Antibody variants against an anti-sigma factor antagonist

The target was an anti-sigma factor antagonist from Micromonosporaceae: MAHFEARTSTAPGRIVVTLSGECDLATREELTTVLSAAVRGAPVVVVDVGGLRFLDSTGLHSLVTAHQIARAAGRRLYAVNASGPVAAVLDITGVGTLLRPPADDPRLAG

The starting antibody Fv, numbered sequentially along each chain, was: VH: QITLKESGPTLVKPTQTLTLTCTVSGFSLTSYAVNWIRQPPGKALEWLGVILSKRLTTYNAAFMSRLTITKDNSKNQVVLTMNNMDPVDTATYYCARSKTSPYSGALDYWGQGTLVTVSS VL: DIQMTQSPSSLSASVGDRVTITCKASQDIDEEVAWYQQKPGKAPKLLIYDASNRFTGVPDRFSGSGYGTDFTFTISSLQPEDIATYFCQQGNIEFSTFGQGTKLEIK

Computed backbone of the complex, before any changes:
């Protein structure tokens, strides 16, 4: 059963949100909830999308919105480990460039 | 009369998996989140994680590799599973309720706690 | 995650004294602070939520204040039954961090 799941871990100075399954309109509110809380909890949020099989326009909007909220608060949100169809969507939309980790953090580069 | 009660083994050997069940009454697991907290003897409270929904869990990074929280809304149960127990994991384990509304992570009702001893 | 630094770690005071305990957050957390009382052998009890709101049934002598990074918990007139360990906690719907606790004793 390919349902959406978010597992979040809290560590000093960062929060890692690990996504799996398929993110679509039905899961948008859950994704927004997770990302909004994470941005309020740390200066750096890393969103690991390596477990996602599908990311549609509503999931992209949630990621971009959370990134914009982070920047407005002087914080950062990045996406890492995109592959397959998710990487293709991020590339085509230009969102992958927006969410790219800074080069000076090897754990965030990806 | 809101209640939470932890149940499970009180003695576990090193390397074994701990499974604790939090049974709740007087509120719905669809409306409130359940947190797990532990307290080693004589030490501070240590937050382990929370389950917001069947899909949304958050864990303290120090424990995430060993820790799984699940729930069954129809049974009023939340289950903590912690792998590879070690004597340093000896603690009283609590479950506690929080609201799912924004800005409130306060733990308004707690279980009585269960002491889990990890020893050969 | 957020670090909560609580002080003092222990405190002795007389009945009737005003007692103040502080917590400092490692980052701005608005008012997302709660305070708990824990008596020996018992689970913690919620006293204050959202920095300044008393939970149901909590006596008026307990209060809290603060916003941002610096938070204060006050007992206005210490009673004998207030002997306990007190914890601050930062938390939202998704994650939580406790301070290390303040053990309060009566002189």
């Amino acid at each position: 059963m390919a349902h959406f799941e978010a597992r979040t871990s809290t560590a000093p100075g960062r929060i890692v949100v690990t996504l799996s399954g398929e993110c679509d309109l039905a899961t948008r509110e859950e994704l927004t909830t997770v990302l909004s809380a994470a941005v309020r909890g740390a200066p750096v949020v890393v969103v690991d999308v390596g477990g996602l099989r599908f990311l549609d326009s509503t999931g992209l909007h949630s990621l971009v919105t959370a990134h914009q909220i982070a920047r407005a608060a002087g914080r950062r949100l990045y996406a890492v480990n995109a592959s397959g169809p998710v990487a293709a969507v991020l590339d085509i939309t230009g969102v992958g460039t927006l969410l790219r980790p800074p080069a000076d953090d090897p754990r965030l580069a990806g | 009369q809101i209640t939470l009660k932890e149940s499970g083994p009180t003695l576990v050997k090193p390397t074994q998996t701990l499974t604790l069940t939090c049974t709740v009454s007087g509120f719905s697991l669809t409306s409130y989140a359940v947190n797990w907290i532990r307290q080693p003897p004589g030490k501070a409270l240590e937050w382990l994680g929370v389950i917001l929904s069947k899909r949304l869990t958050t864990y303290n990074a120090a424990f995430m590799s060993r820790l799984t929280i699940t729930k069954d809304n129809s049974k009023n149960q939340v289950v903590l599973t912690m792998n590879n127990m070690d004597p340093v994991d000896t603690a009283t384990y609590y479950c506690a309720r929080s609201k799912t509304s924004p800005y409130s992570g306060a733990l308004d009702y707690w279980g009585q706690g269960t002491l889990v001893t990890v020893s050969s | 995650d957020i670090q909560m630094t609580q002080s003092p770690s222990s405190l002795s005071a007389s009945v009737g004294d005003r007692v103040t305990i502080t917590c400092k957050a490692s980052q701005d957390i608005d008012e997302e602070v709660a305070w708990y009382q824990q008596k020996p052998g018992k689970a913690p009890k919620l006293l204050i939520y959202d920095a300044s709101n008393r939970f149901t049934g909590v006596p008026d002598r307990f209060s809290g204040s603060g916003y941002g990074t610096d938070f204060t918990f006050t007992i206005s007139s210490l009673q004998p039954e207030d002997i306990a360990t007190y914890f601050c906690q930062q938390g939202n719907i998704e994650f939580s961090t406790f301070g290390q606790g303040t053990k309060l004793e009566i002189k």

All structures and outcomes here were computed from models of the interface, and none was measured.

The first variant replaced T with S at heavy-chain position 58, in CDR-H2, and was predicted to bind worse. The threonine had rested against target T8. With serine, one methyl group smaller, the complex could not be modelled reliably, so the cause stayed unclear. The start remained the working design.

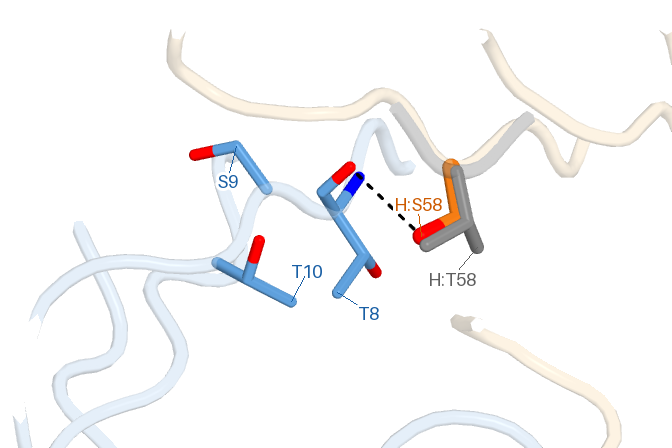
Heavy-chain T to S at position 58, with the old side chain gray, the new one orange, and target T8, S9 and T10 blue. Each close-up shows one of several predicted models, with close polar atoms joined by dashes; the discussion ignores those that don't recur across predictions.

Next door, T to K at heavy-chain position 57 was inferior by the score. The threonine's backbone had hydrogen-bonded to that of target A6 and T8, along a strand. Lysine favors strand geometry less than threonine does, which may have mattered, though the variant's placement was uncertain.

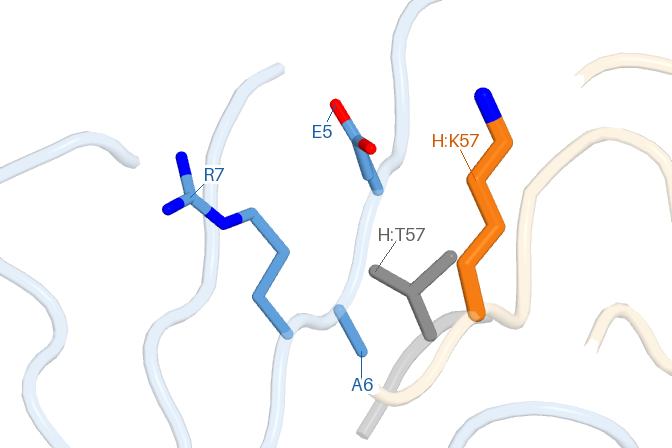
Heavy-chain T to K at position 57, beside target E5, A6 and R7.

Two light-chain replacements came together in CDR-L3, E to K at position 94 and F to N at position 95, and the pair was predicted to bind worse. E94 had lain against target V34 and A37, and F95 against target T10, I15 and G41. No dependable arrangement emerged, and neither replacement could be blamed alone.

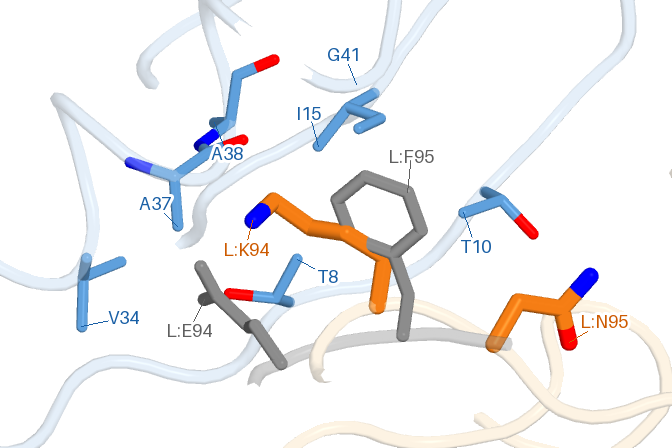
Light-chain E to K at position 94 and F to N at position 95, with target T10, I15, V34, A37 and G41.

With S to T at heavy-chain position 53, the design was inferior by the score. This CDR-H2 serine had only grazed target E30, and the new model was too uncertain to explain the loss.

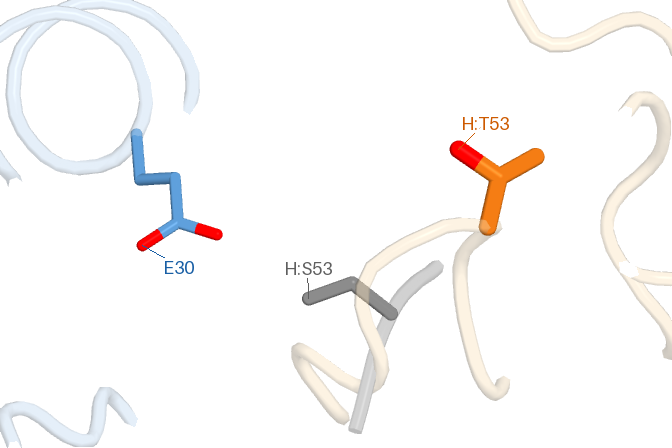
Heavy-chain S to T at position 53, overlaid on the working design's pose near target E30.

In CDR-H3, Y to F at heavy-chain position 103 left predicted binding about the same, and it was not kept. The tyrosine had leaned on target R40. Its hydroxyl seemed dispensable, although there was no trustworthy structure of the variant to confirm that.

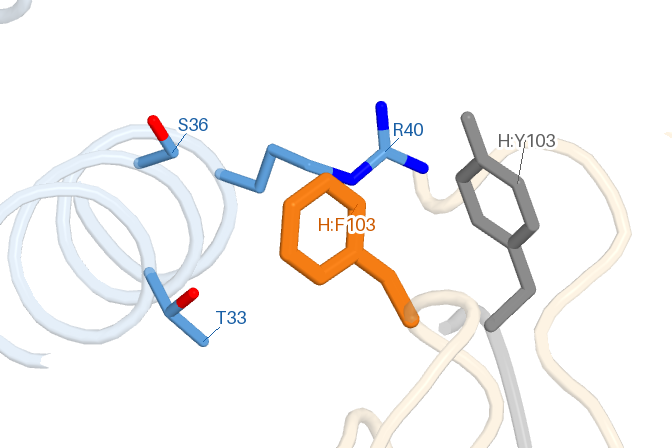
Heavy-chain Y to F at position 103, with target T33, S36 and R40.

F to D at light-chain position 95 gave a variant predicted to bind worse. A small charged group would be a poor substitute for a ring lying against target T10, I15 and G41. That inference also fitted the earlier pair containing asparagine, but neither variant could be placed with confidence.

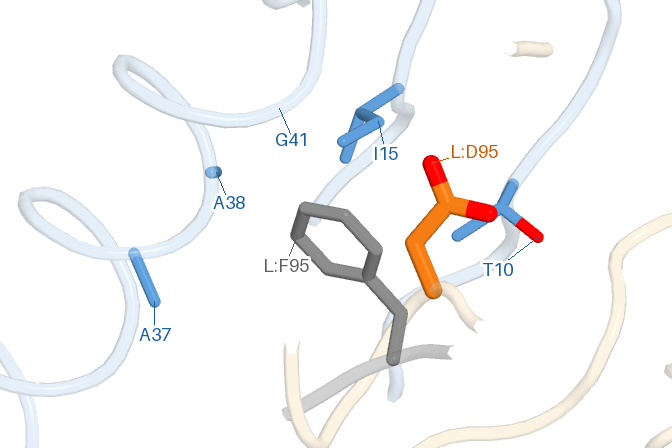
Light-chain F to D at position 95, overlaid on the working design's pose near target T10, I15 and G41.

Another variant combined Y to L at heavy-chain position 103 with D to E at light-chain position 28. It was roughly level by the score, so the start stayed in place. Leucine gave up the tyrosine's contact with target R40, while either acid in CDR-L1 merely brushed target R75. Both sites appeared peripheral, unless opposing effects had cancelled.

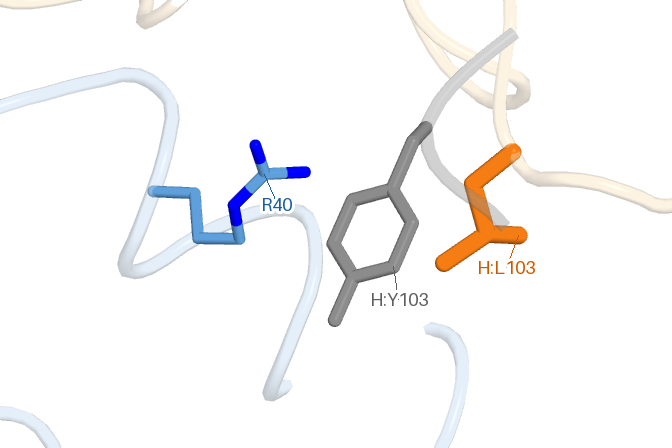
Heavy-chain Y to L at position 103, beside target R40.

Then came E to L at light-chain position 94, which was predicted to bind far better and became the working design. Glutamate had touched V34 and A37 on the target's helix, and leucine kept both contacts and added A38. These are all nonpolar side chains, offering a carboxylate nothing in return for the water it sheds. Leucine probably covered the patch without paying that penalty.

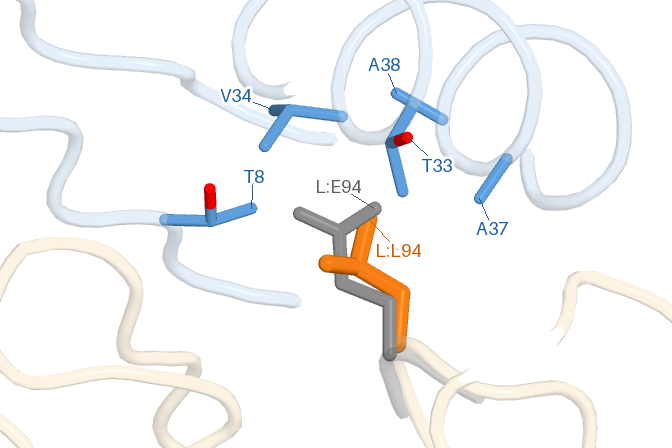
Light-chain E to L at position 94, among target T8, T33, V34, A37 and A38.

On that background, E to P at light-chain position 32 was superior by the score and was carried forward. The glutamate had formed a salt bridge with target R40, whereas proline made no lasting target contact. Its CDR-L1 neighbors adjusted: light-chain E31 gained packing and a salt bridge with R40, and light-chain D30 traded its own bridge to R40 for a backbone hydrogen bond. Proline restricts the backbone and perhaps favored this arrangement, enough to outweigh light-chain F95 losing touch with target T10 and I15.

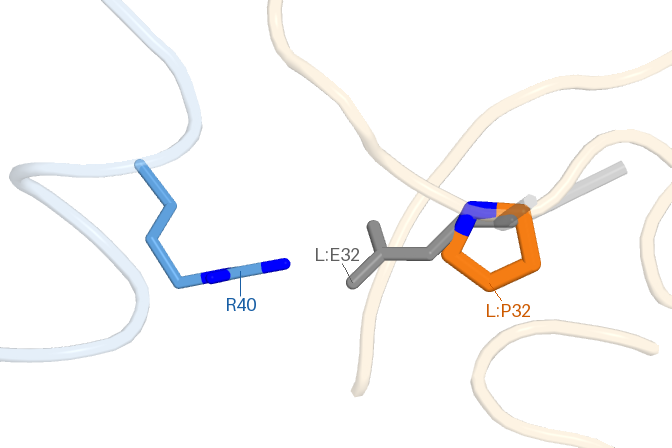
Light-chain E to P at position 32, beside target R40.

Back in CDR-H2, Y to H at heavy-chain position 59 was predicted to bind far worse. Histidine preserved the backbone hydrogen bonds with target T8 and T10 but lost the packing against target R7. The larger ring, well suited to lying along an arginine, apparently supplied something that backbone pairing alone could not.

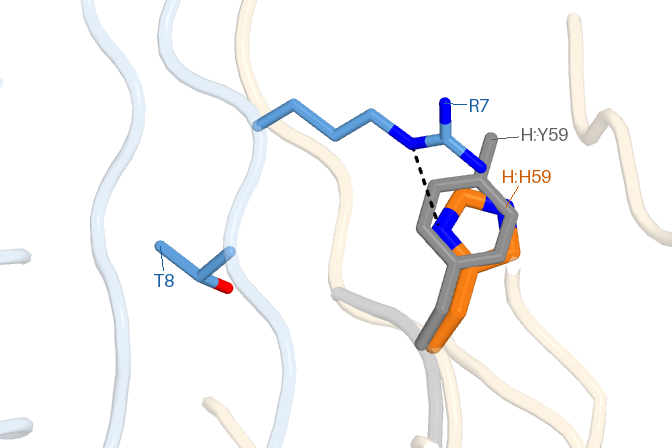
Heavy-chain Y to H at position 59, with target R7 and T8.

The variant with T to I at heavy-chain position 58 was far inferior by the score. Threonine had sat against target T8, but isoleucine only skimmed target A6 and V34, and the antibody shifted. Heavy-chain R55 and T57 lost their backbone bonds to target A6 and T8 respectively, although the light chain gained contacts with target T10 and I15. The bulkier side chain may not have fitted beside the strand.

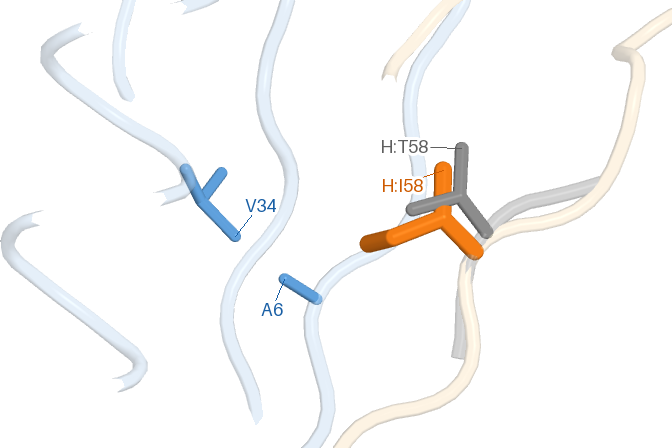
Heavy-chain T to I at position 58 near target A6 and V34, with the earlier antibody overlaid on the new pose.

In CDR-L1, I to E at light-chain position 29 was predicted to bind worse. Packing against target G41 gave way to a salt bridge with target R75. Elsewhere, heavy-chain Y103 gained contact with target R40, and light-chain L94 lost contact with target T8. The new charge pair presumably did not repay the loss of a nonpolar side chain.

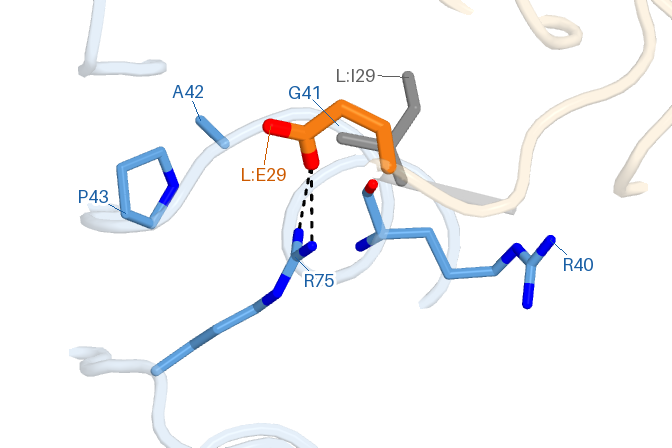
Light-chain I to E at position 29, with target R40, G41, P43 and R75.

A replacement of S to R at heavy-chain position 53 proved far inferior by the score. In the working design, serine hydrogen-bonded to target E30. Arginine made a salt bridge with target E29 and a backbone hydrogen bond to E30, but the antibody moved. Heavy-chain L52 and K54 picked up E30, while heavy-chain R55 lost its hold on target F4, A6 and E30. Together with the threonine result, this suggested little room for anything larger than serine.

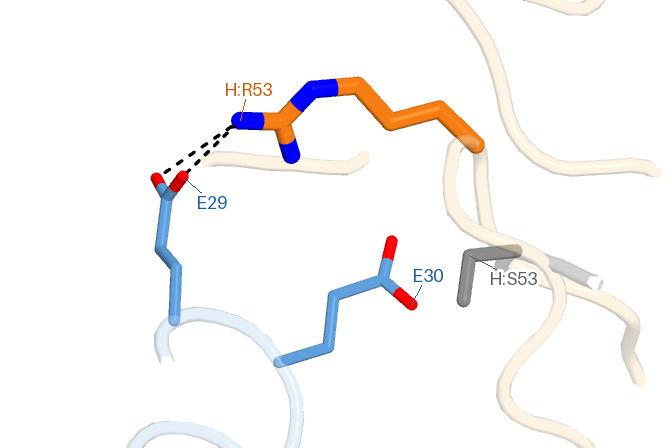
Heavy-chain S to R at position 53 near target E29 and E30, with the earlier antibody overlaid on the new pose.

With L to V at heavy-chain position 56, predicted binding was worse. Leucine had reached both A6 on the target's strand and E30 and V34 on its helix. Valine met target F4, T27 and E30 in a displaced complex, and heavy-chain R55 again lost its contacts. Leucine's extra length probably helped to seat CDR-H2 across both elements.

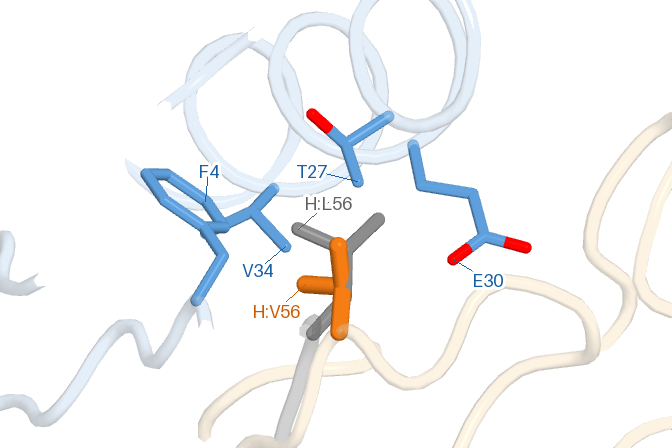
Heavy-chain L to V at position 56 near target F4, T27, E30 and V34, with the earlier antibody overlaid on the new pose.

N to S at light-chain position 92, in CDR-L3, was inferior by the score. Asparagine had hydrogen-bonded to the backbone of target A37. Serine made no persistent contact, likely because it was too short to span the gap.

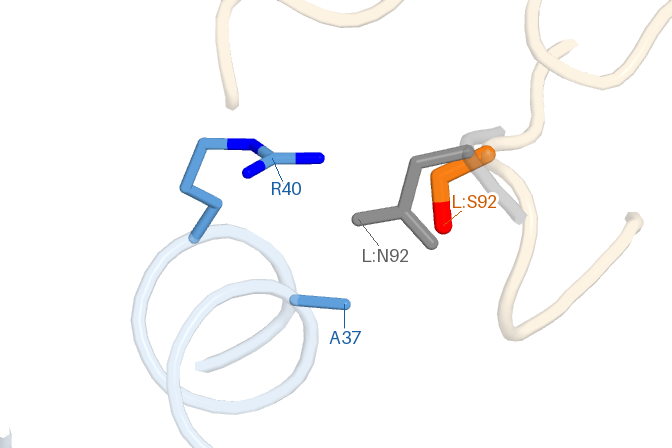
Light-chain N to S at position 92, with target A37 and R40.

T to S at position 58 and A to Y at position 106, both in the heavy chain, were together predicted to bind better, and both were kept. Serine lay against target T8 as threonine had, and neither residue at 106, in CDR-H3, steadily touched the target. Heavy-chain Y103 regained target R40 and light-chain F95 regained target T10, while light-chain L94 lost target T8. These contacts did not clearly explain the gain. Serine alone had been unfavorable in the starting design, but the background now differed, so neither replacement could take the credit.

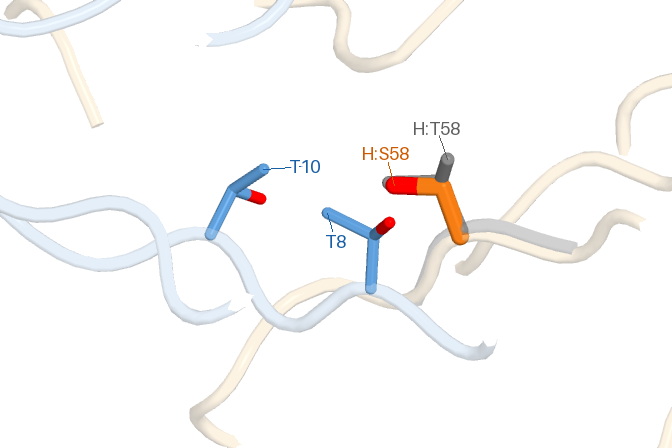
Heavy-chain T to S at position 58, beside target T8 and T10.

That variant was the best overall, with a confidently modelled interface, and it was predicted to bind far better than the start. It carried light-chain P32 and L94 and heavy-chain S58 and Y106: VH: QITLKESGPTLVKPTQTLTLTCTVSGFSLTSYAVNWIRQPPGKALEWLGVILSKRLTSYNAAFMSRLTITKDNSKNQVVLTMNNMDPVDTATYYCARSKTSPYSGYLDYWGQGTLVTVSS VL: DIQMTQSPSSLSASVGDRVTITCKASQDIDEPVAWYQQKPGKAPKLLIYDASNRFTGVPDRFSGSGYGTDFTFTISSLQPEDIATYFCQQGNILFSTFGQGTKLEIK

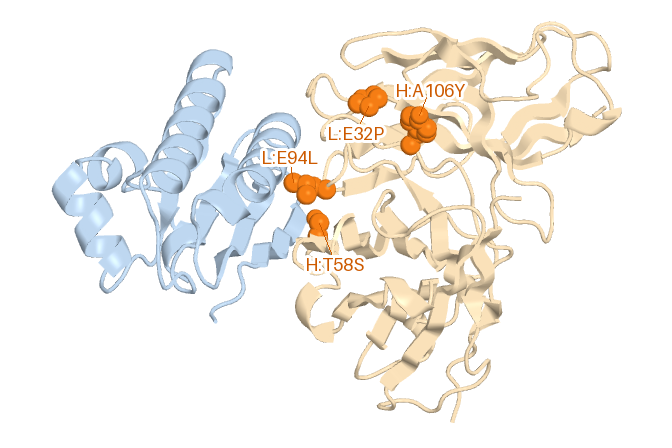
The whole final complex, with the target pale blue, the antibody pale orange and the side chains that differ from the start as orange spheres.

Taken together, the predictions favored a binder that held both the target's strand and its helix. Along the strand, heavy-chain R55, T57, Y59 and A61 paired backbone to backbone with target A6, T8 and T10. The preferred heavy-chain side chains were tyrosine at 59 against target R7, leucine at 56 reaching across to the helix, threonine at 57, and small residues at 53 and 58, with R55 forming a salt bridge to target E30.

Along the helix, the favored light chain had a nonpolar residue at 94 against target A37 and A38, an aromatic ring at 95, asparagine at 92, and proline at 32 with its neighbors engaging target R40. Heavy-chain position 103 appeared tolerant. The models argued against charge at light-chain 29, 94 and 95, against shortening side chains that just reached their partners, and against added bulk in CDR-H2 that disturbed the strand pairing, even when it brought a new salt bridge.